Mutating a nanobody against pyrimidine/purine nucleoside phosphorylase

Target, pyrimidine/purine nucleoside phosphorylase from Halothiobacillus: MAITHNSYFDGAVQSLAFDFGNAGATVGVLAPGDHVFNLKARETMTVVAGKMFVTINDMAEFPAAAGTTFDAPEGCTLRMRCDVDTAYLCEFH

Starting nanobody binder, numbered sequentially along the chain: QVQLVESGGGLVQVGGSLRLSCVVSGSISSINTIGWYRQAPGKRREMVADIFSYGYTDYAGSVKGRFTISRDNAKKTSYLQMNNVKPEDTGVYYCRLTGSGLYWGQGTQVTVSS

Co-folded model of the target and the binder:
């Protein structure tokens, strides 16, 4: 299987999808900005480098520095805001 | 260093109840979720229930209405109340914590007998 490249928001978010666990994963980078995704599956996100500020649906925003792992439920609106390039690992469920 | 220790597993009859506990020890700067996963023989590990730091709970469809997740912040403990258990609930139950890191417990066995 080839590694799949994904690009969103005119190149501001880019990721590489690969086989991992039962449902796959991506590694990616967010450029500075506000990035909103509507999730079709439950995801586990780990911030690898940089820092983002996360909003799940209408809940309070929380910071996620490098090393932070957070879950986002299936069907949620996930907002990831960052002021510097931020790299992440996303695991699908 | 953060450690998760599960307890409360064991043998339970079909239709019965069991309460699992997960105690978090050590210092952690932030918690996103504390939850429970399970793995039956020959199957992949699956999510059972999560509770988010802001109170939102999420459940697998197969356990909705039967299982309840809760937490006691003062005791740094998460509970999984398992009611009306079924044979398919048999498996090893793992506590999982996300936040400033990702942590798993060692697991506790739950066996549902007829």
């Amino acid at each position: 299987m080839a590694i799949t490249h994904n690009s969103y928001f005119d190149g501001a978010v880019q990721s590489l999808a690969f086989d991992f666990g039962n449902a796959g994963a991506t590694v990616g980078v967010l450029a500075p900005g506000d990035h909103v995704f509507n999730l079709k599956a439950r995801e586990t996100m780990t911030v690898v480098a940089g820092k983002m500020f996360v909003t799940i649906n209408d809940m309070a925003e929380f910071p996620a520095a490098a090393g932070t792992t957070f879950d986002a439920p299936e069907g949620c609106t996930l907002r990831m805001r960052c002021d510097v390039d931020t790299a992440y690992l996303c695991e699908f469920h | 260093q953060v450690q998760l220790v599960e307890s409360g597993g064991g043998l339970v009859q079909v239709g019965g109840s069991l309460r699992l506990s997960c105690v978090v020890s050590g210092s952690i700067s932030s918690i996103n979720t504390i939850g429970w996963y399970r793995q039956a023989p020959g199957k992949r590990r699956e999510m059972v229930a999560d509770i988010f730091s802001y109170g939102y709970t999420d459940y697998a469809g197969s356990v909705k209405g039967r299982f309840t997740i809760s937490r006691d912040n003062a005791k740094k403990t998460s509970y999984l109340q398992m009611n009306n258990v079924k044979p398919e609930d048999t498996g090893v139950y793992y506590c999982r914590l996300t936040g400033s890191g990702l942590y798993w417990g060692q697991g506790t066995q739950v066996t549902v007998s007829s």

Every structure and binding effect here is computed rather than measured.

1. The first candidate carries T33D, in CDR1. Of the two, the starting design is by far the better predicted binder, and it stays. The binder's T33 packs against the target's D71 and hydrogen-bonds to it, whereas the variant has no reliable docked structure. Placing one carboxylate beside another may be costly in this setting.

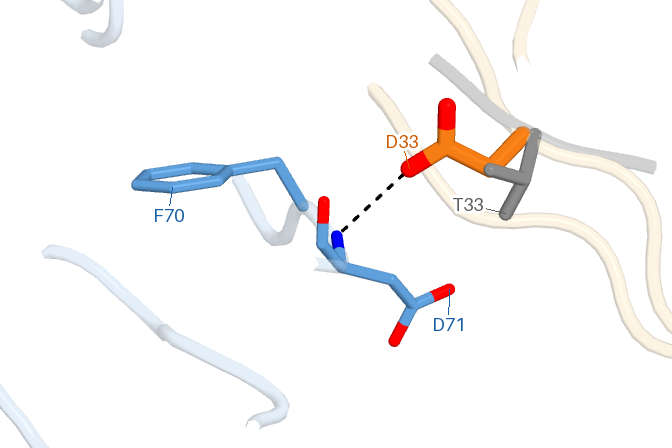
T33D near the target's F70 and D71, with the old side chain gray, the new one orange and target residues blue. Dashes in these pictures mark polar contacts in a single prediction; the discussion ignores those that don't recur across predictions.

2. Relative to the starting design, T33S+Y54F+D58E+T98G is predicted to strongly disfavor complex formation, and it is dropped. Originally the binder's T33, Y54 and T98 rest on the target's D71, M59 and T69 respectively, and its D58 forms a salt bridge with the target's R42. With four contacts altered and no dependable model of the result, no single mutation can be blamed.

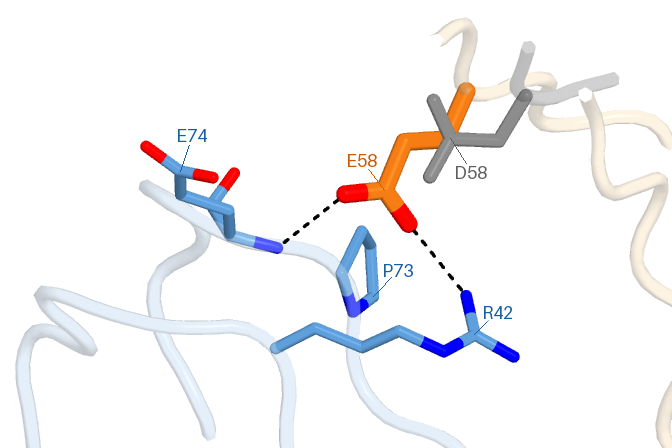
D58E with the target's R42, P73 and E74.

3. D50G+F52M+Y54F+S100G appears beneficial to predicted binding and becomes the best design so far. In CDR2, G50 gives up a salt bridge to the target's R42 but removes a negative charge near the target's D71. Flexible M52 packs on the target's I56, M59 and P73, where F52 met D71 and P73, and F54 still lies on the target's M59. In CDR3, S100 only grazed the target's G67 and T68, while G100 makes a backbone hydrogen bond with its T69.

The binder also shifts. Its I31 gains the target's F62, its Y37 reaches H93 and its R45 backbone bonds to N22. Its N32 loses the target's F70 and D71, and its T33 no longer hydrogen-bonds to D71. Less repulsion and better nonpolar packing may explain the gain, which belongs to the four mutations together.

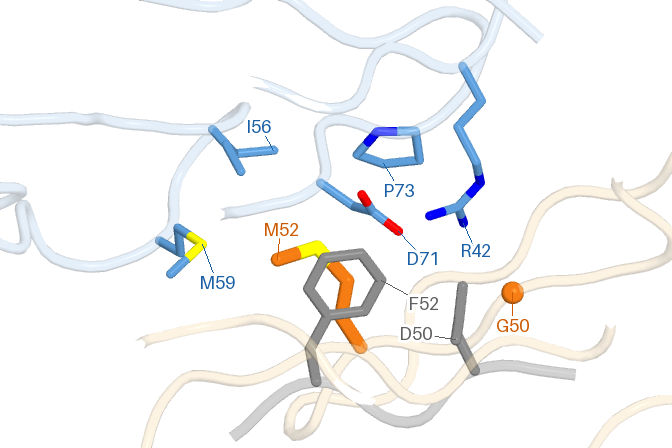
F52M and D50G with the target's R42, I56, M59, D71 and P73.

4. If the binder undergoes M52Y+F54I+T98A+G101S, its complex is expected to form much less readily, so these mutations are discarded. The binder's M52 and F54 cover the target's nonpolar patch around M59, its T98 lies across the target's T69, F70 and D71, and its G101 brushes T69. The variant cannot be placed with confidence. Reshaped CDR2 side chains and a smaller residue 98 could each spoil the fit.

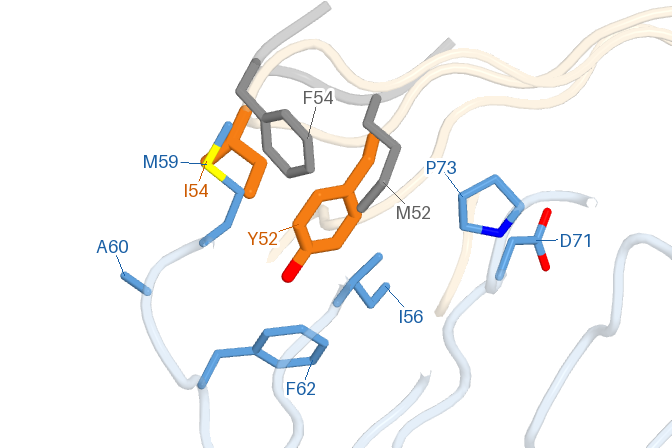
M52Y and F54I with the target's I56, M59, A60, F62, D71 and P73.

5. The T33D variant, now made from candidate 3, shows greatly reduced binding in the prediction and is not kept. The binder's T33 packs on the target's D71, and the aspartate again leaves the docking uncertain. Removing the binder's acidic D50 is evidently not enough to accommodate a charge here.

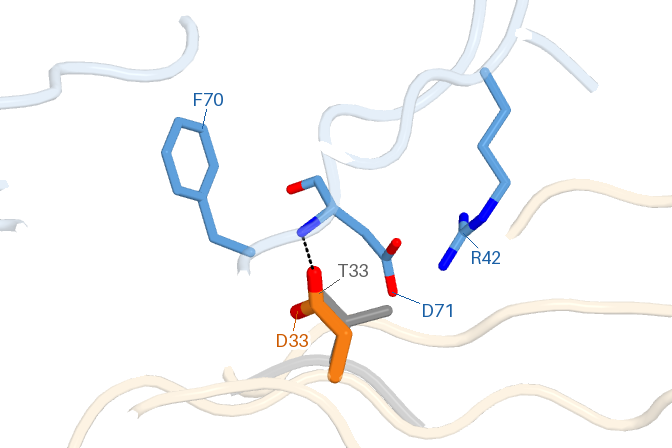
T33D with the target's R42, F70 and D71.

6. Of the two, the best design so far and its Y56I variant, the better predicted binder is the variant, which is carried forward. This CDR2 position packs on the target's P73 before and after. Elsewhere, the binder's Y37 gains a hydrogen bond to the target's R42, and its R44 leaves the target's N22. This lone mutation suggests that a compact aliphatic side chain suits the proline ring better than tyrosine does.

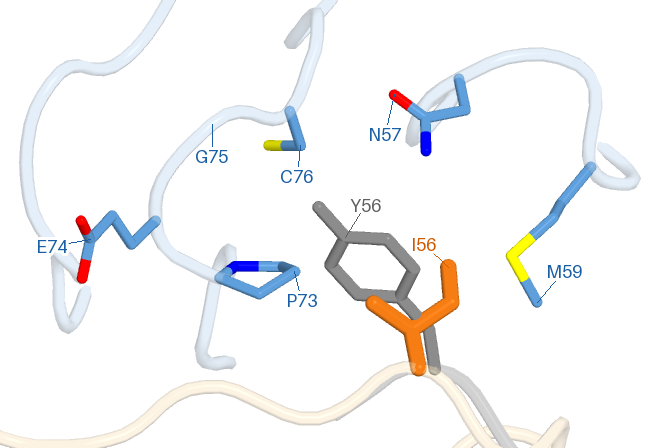
Y56I with the target's N57, M59, P73, E74, G75 and C76.

7. Relative to the best design so far, M52W+R96Q+G99S+L102T seems in the calculation to disfavor complex formation heavily, and it is set aside. The binder's R96, though near the target's positive R42, forms a salt bridge with its D71 and a hydrogen bond with its T44. The binder's G99 backbone and L102 side chain hold the target's T69, and its M52 covers the patch beside P73. No convincing complex emerges. Glutamine cannot make the salt bridge and tryptophan may be too bulky, but these effects are not separated.

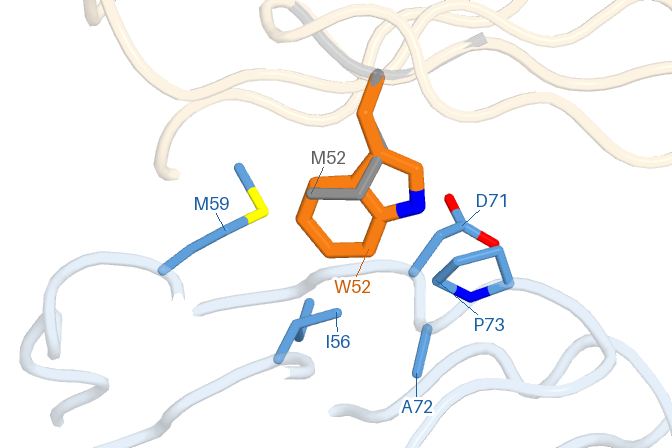
M52W, laid onto the earlier design's pose, with the target's I56, M59, D71, A72 and P73.

8. G50R+I56R+G99A+G101S appears highly detrimental to modelled binding, so candidate 6 stays. The binder's G50 lies just within reach of the target's R42, its I56 rests on the target's P73, and its G99 and G101 sit by the target's T69. The variant's placement is unresolved. Arginine at 50 might repel the target's R42, arginine at 56 puts charge on a nonpolar contact, and replacing two glycines may constrain CDR3.

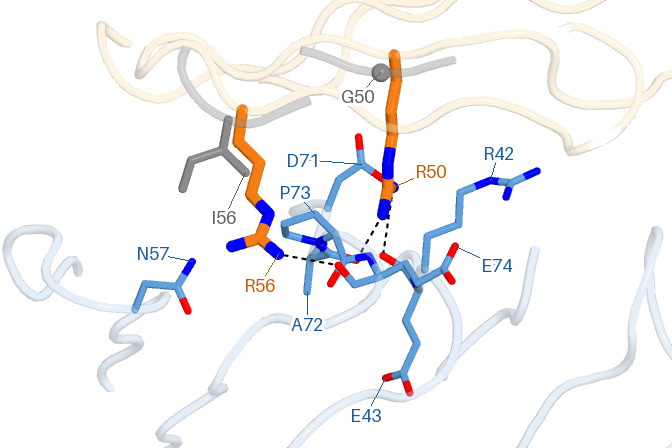
G50R and I56R with the target's R42, E43, N57, D71, A72, P73 and E74.

9. If the binder undergoes D58E alone, its complex is predicted to form far less readily, and D58 is retained. This CDR2 aspartate forms a salt bridge with the target's R42, packs on R42, P73 and E74, and hydrogen-bonds to the E74 backbone. Glutamate yields no trustworthy structure. It keeps the charge but adds a methylene, which probably puts the carboxylate out of register with these partners.

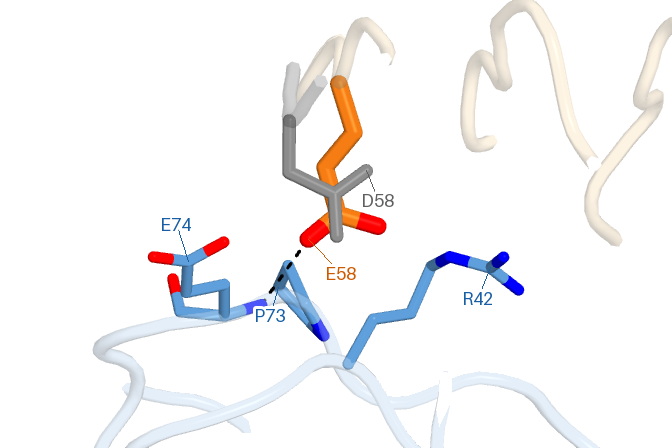
D58E beside the target's R42, P73 and E74.

10. The T33D+L102M variant shows improved predicted binding and becomes the best design so far. The binder's D33 packs on the target's D71 as threonine did, and despite that nearby like charge it adds a salt bridge to the target's R42. In CDR3, M102 takes over from leucine on the target's T69. The binder's F54 gains the target's I56, its M52 loses the target's I56 and M59, and its Y37 loses the hydrogen bond to R42.

The salt bridge may offset the repulsion, but only in a suitable setting. Both Y56I and L102M are new since candidate 5, and either could be what lets the aspartate fit.

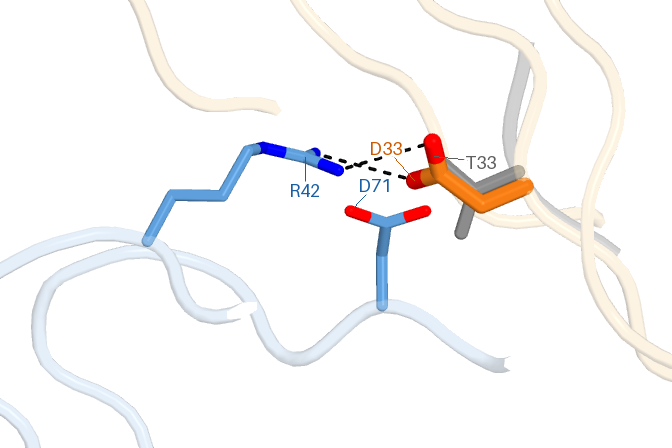
T33D with the target's R42 and D71.

11. Of the two, the best design so far and its I31T+M102L variant, the former is much the better predicted binder, and it stays. In CDR1, I31 packs on the target's F62, while the smaller, polar T31 finds no lasting contact. L102 only skims the target's T69, on which M102 packs. The binder shifts, its F54 leaving the target's I56 and its D58 no longer packing on E74. Either weakened nonpolar contact could contribute.

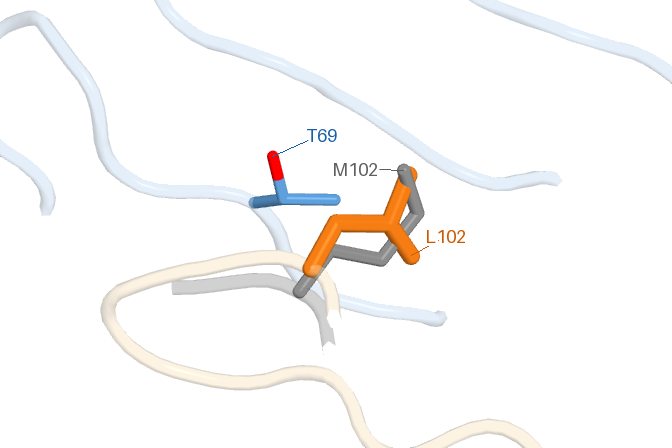
M102L with the target's T69.

12. Relative to the best design so far, I31E is computed to sharply disfavor complex formation, and it is dropped. The binder's isoleucine rests on the target's F62, whereas glutamate gives no well-defined complex. A carboxylate is costly to strip of water against an aromatic ring, so this position probably needs a nonpolar side chain.

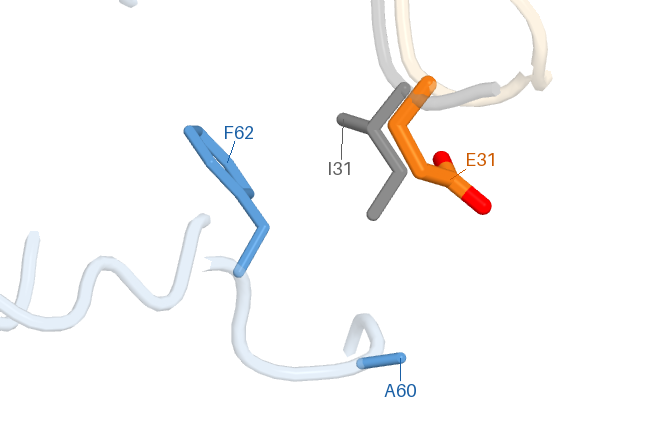
I31E with the target's A60 and F62.

13. T98I appears very detrimental to predicted binding and is not adopted. The binder's T98 packs along the target's T69, F70 and D71 and now also hydrogen-bonds to D71. With isoleucine the docking becomes unreliable. It keeps the branched shape but is larger and has no hydroxyl, suggesting that this spot favors a small hydrogen-bond donor.

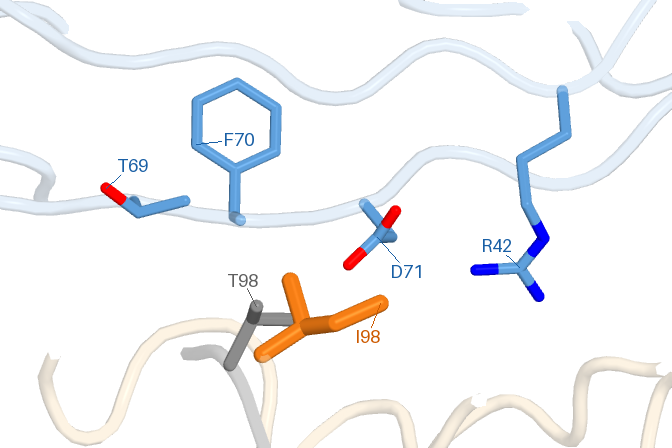
T98I, laid onto the earlier design's pose, with the target's R42, T69, F70 and D71.

14. If the binder undergoes G101P, its complex is expected to form much less readily, so glycine stays. The binder's G101 lightly touches the target's T69, and P101 is just as marginal on the target's G67. The losses lie elsewhere: the binder's D33 parts from the target's R42 and D71, and its F54 from the target's I56. Proline may restrict the CDR3 backbone enough to disturb the other loops' contacts.

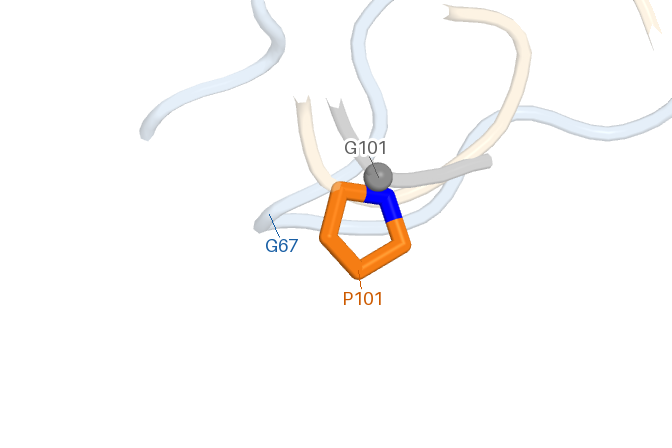
G101P with the target's G67.

15. The G50Y variant shows far weaker modelled binding and is discarded. The binder's G50 hardly meets the target's R42, and with tyrosine no credible complex is found. A ring here may crowd that arginine, which forms salt bridges with the binder's D33 and D58.

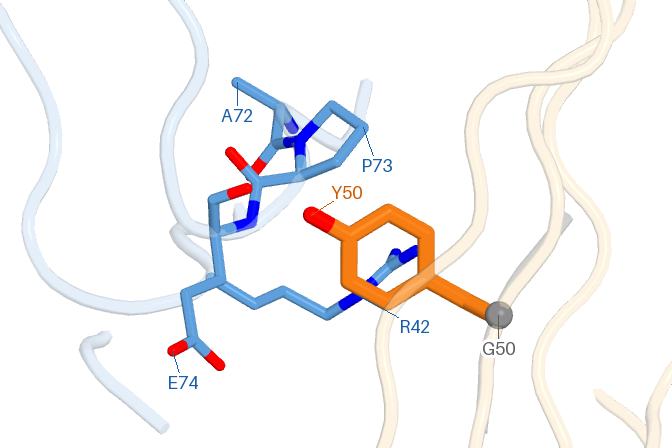
G50Y, laid onto the earlier design's pose, with the target's R42, A72, P73 and E74.

16. Of the two, the best design so far and its I31L+G50Y+D58E+G99Y variant, the former is by far the better predicted binder, and it stays. The mutations alter the binder's packing on the target's F62, both positions 50 and 58 beside its R42, and a glycine that bonds to its T69 backbone. The variant has no settled docking. G50Y and D58E each fare badly alone, so little can be learned about I31L or G99Y.

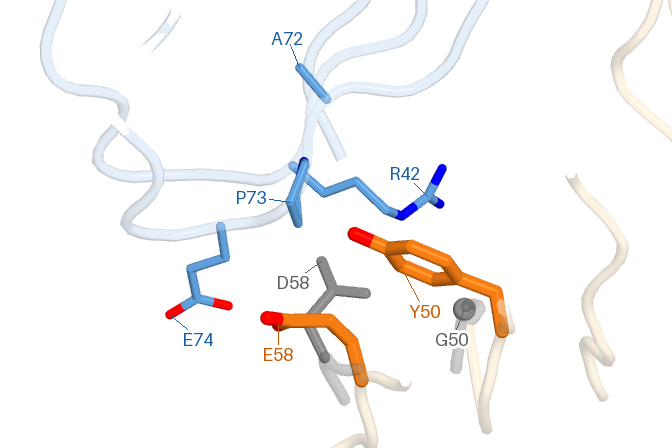
D58E and G50Y with the target's R42, A72, P73 and E74.

The best design overall is candidate 10, which carries T33D+D50G+F52M+Y54F+Y56I+S100G+L102M. It is predicted to bind far better than the starting design, with a confidently modelled interface.

Final sequence: QVQLVESGGGLVQVGGSLRLSCVVSGSISSINDIGWYRQAPGKRREMVAGIMSFGITDYAGSVKGRFTISRDNAKKTSYLQMNNVKPEDTGVYYCRLTGGGMYWGQGTQVTVSS

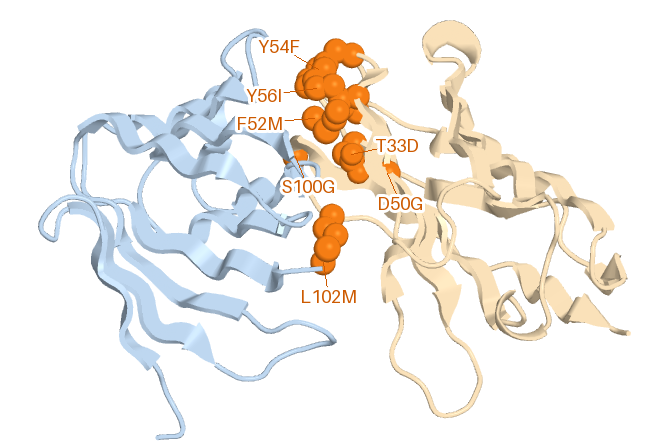
The whole final complex, with the target pale blue, the binder pale orange and the side chains that differ from the start as orange spheres.

The predictions favor a binder that follows the target's strand from T69 to D71 closely. The binder's G99 and G100 bond to the T69 backbone, its M102 packs on T69, its T98 hydrogen-bonds to D71, and its R96 pairs with D71 and bonds to T44. At the target's R42, they favor a short acid at binder position 58 and glycine at 50. Aspartate at 33 joins them only conditionally, having been favored solely alongside I56 and M102 in the binder.

The target's nonpolar surface is best served by nonpolar partners: the binder's I31 on F62, its F54 on I56 and M59, and its M52 and I56 on P73. Framework contacts, never mutated here, complete the interface, with the binder's Y37 and M47 on the target's H93, its R44 and R45 at G21 and N22, and its K64 paired with E74. The predictions argue against glutamate at binder positions 31 or 58, a bulky ring at 50, isoleucine in place of T98, and proline at 101.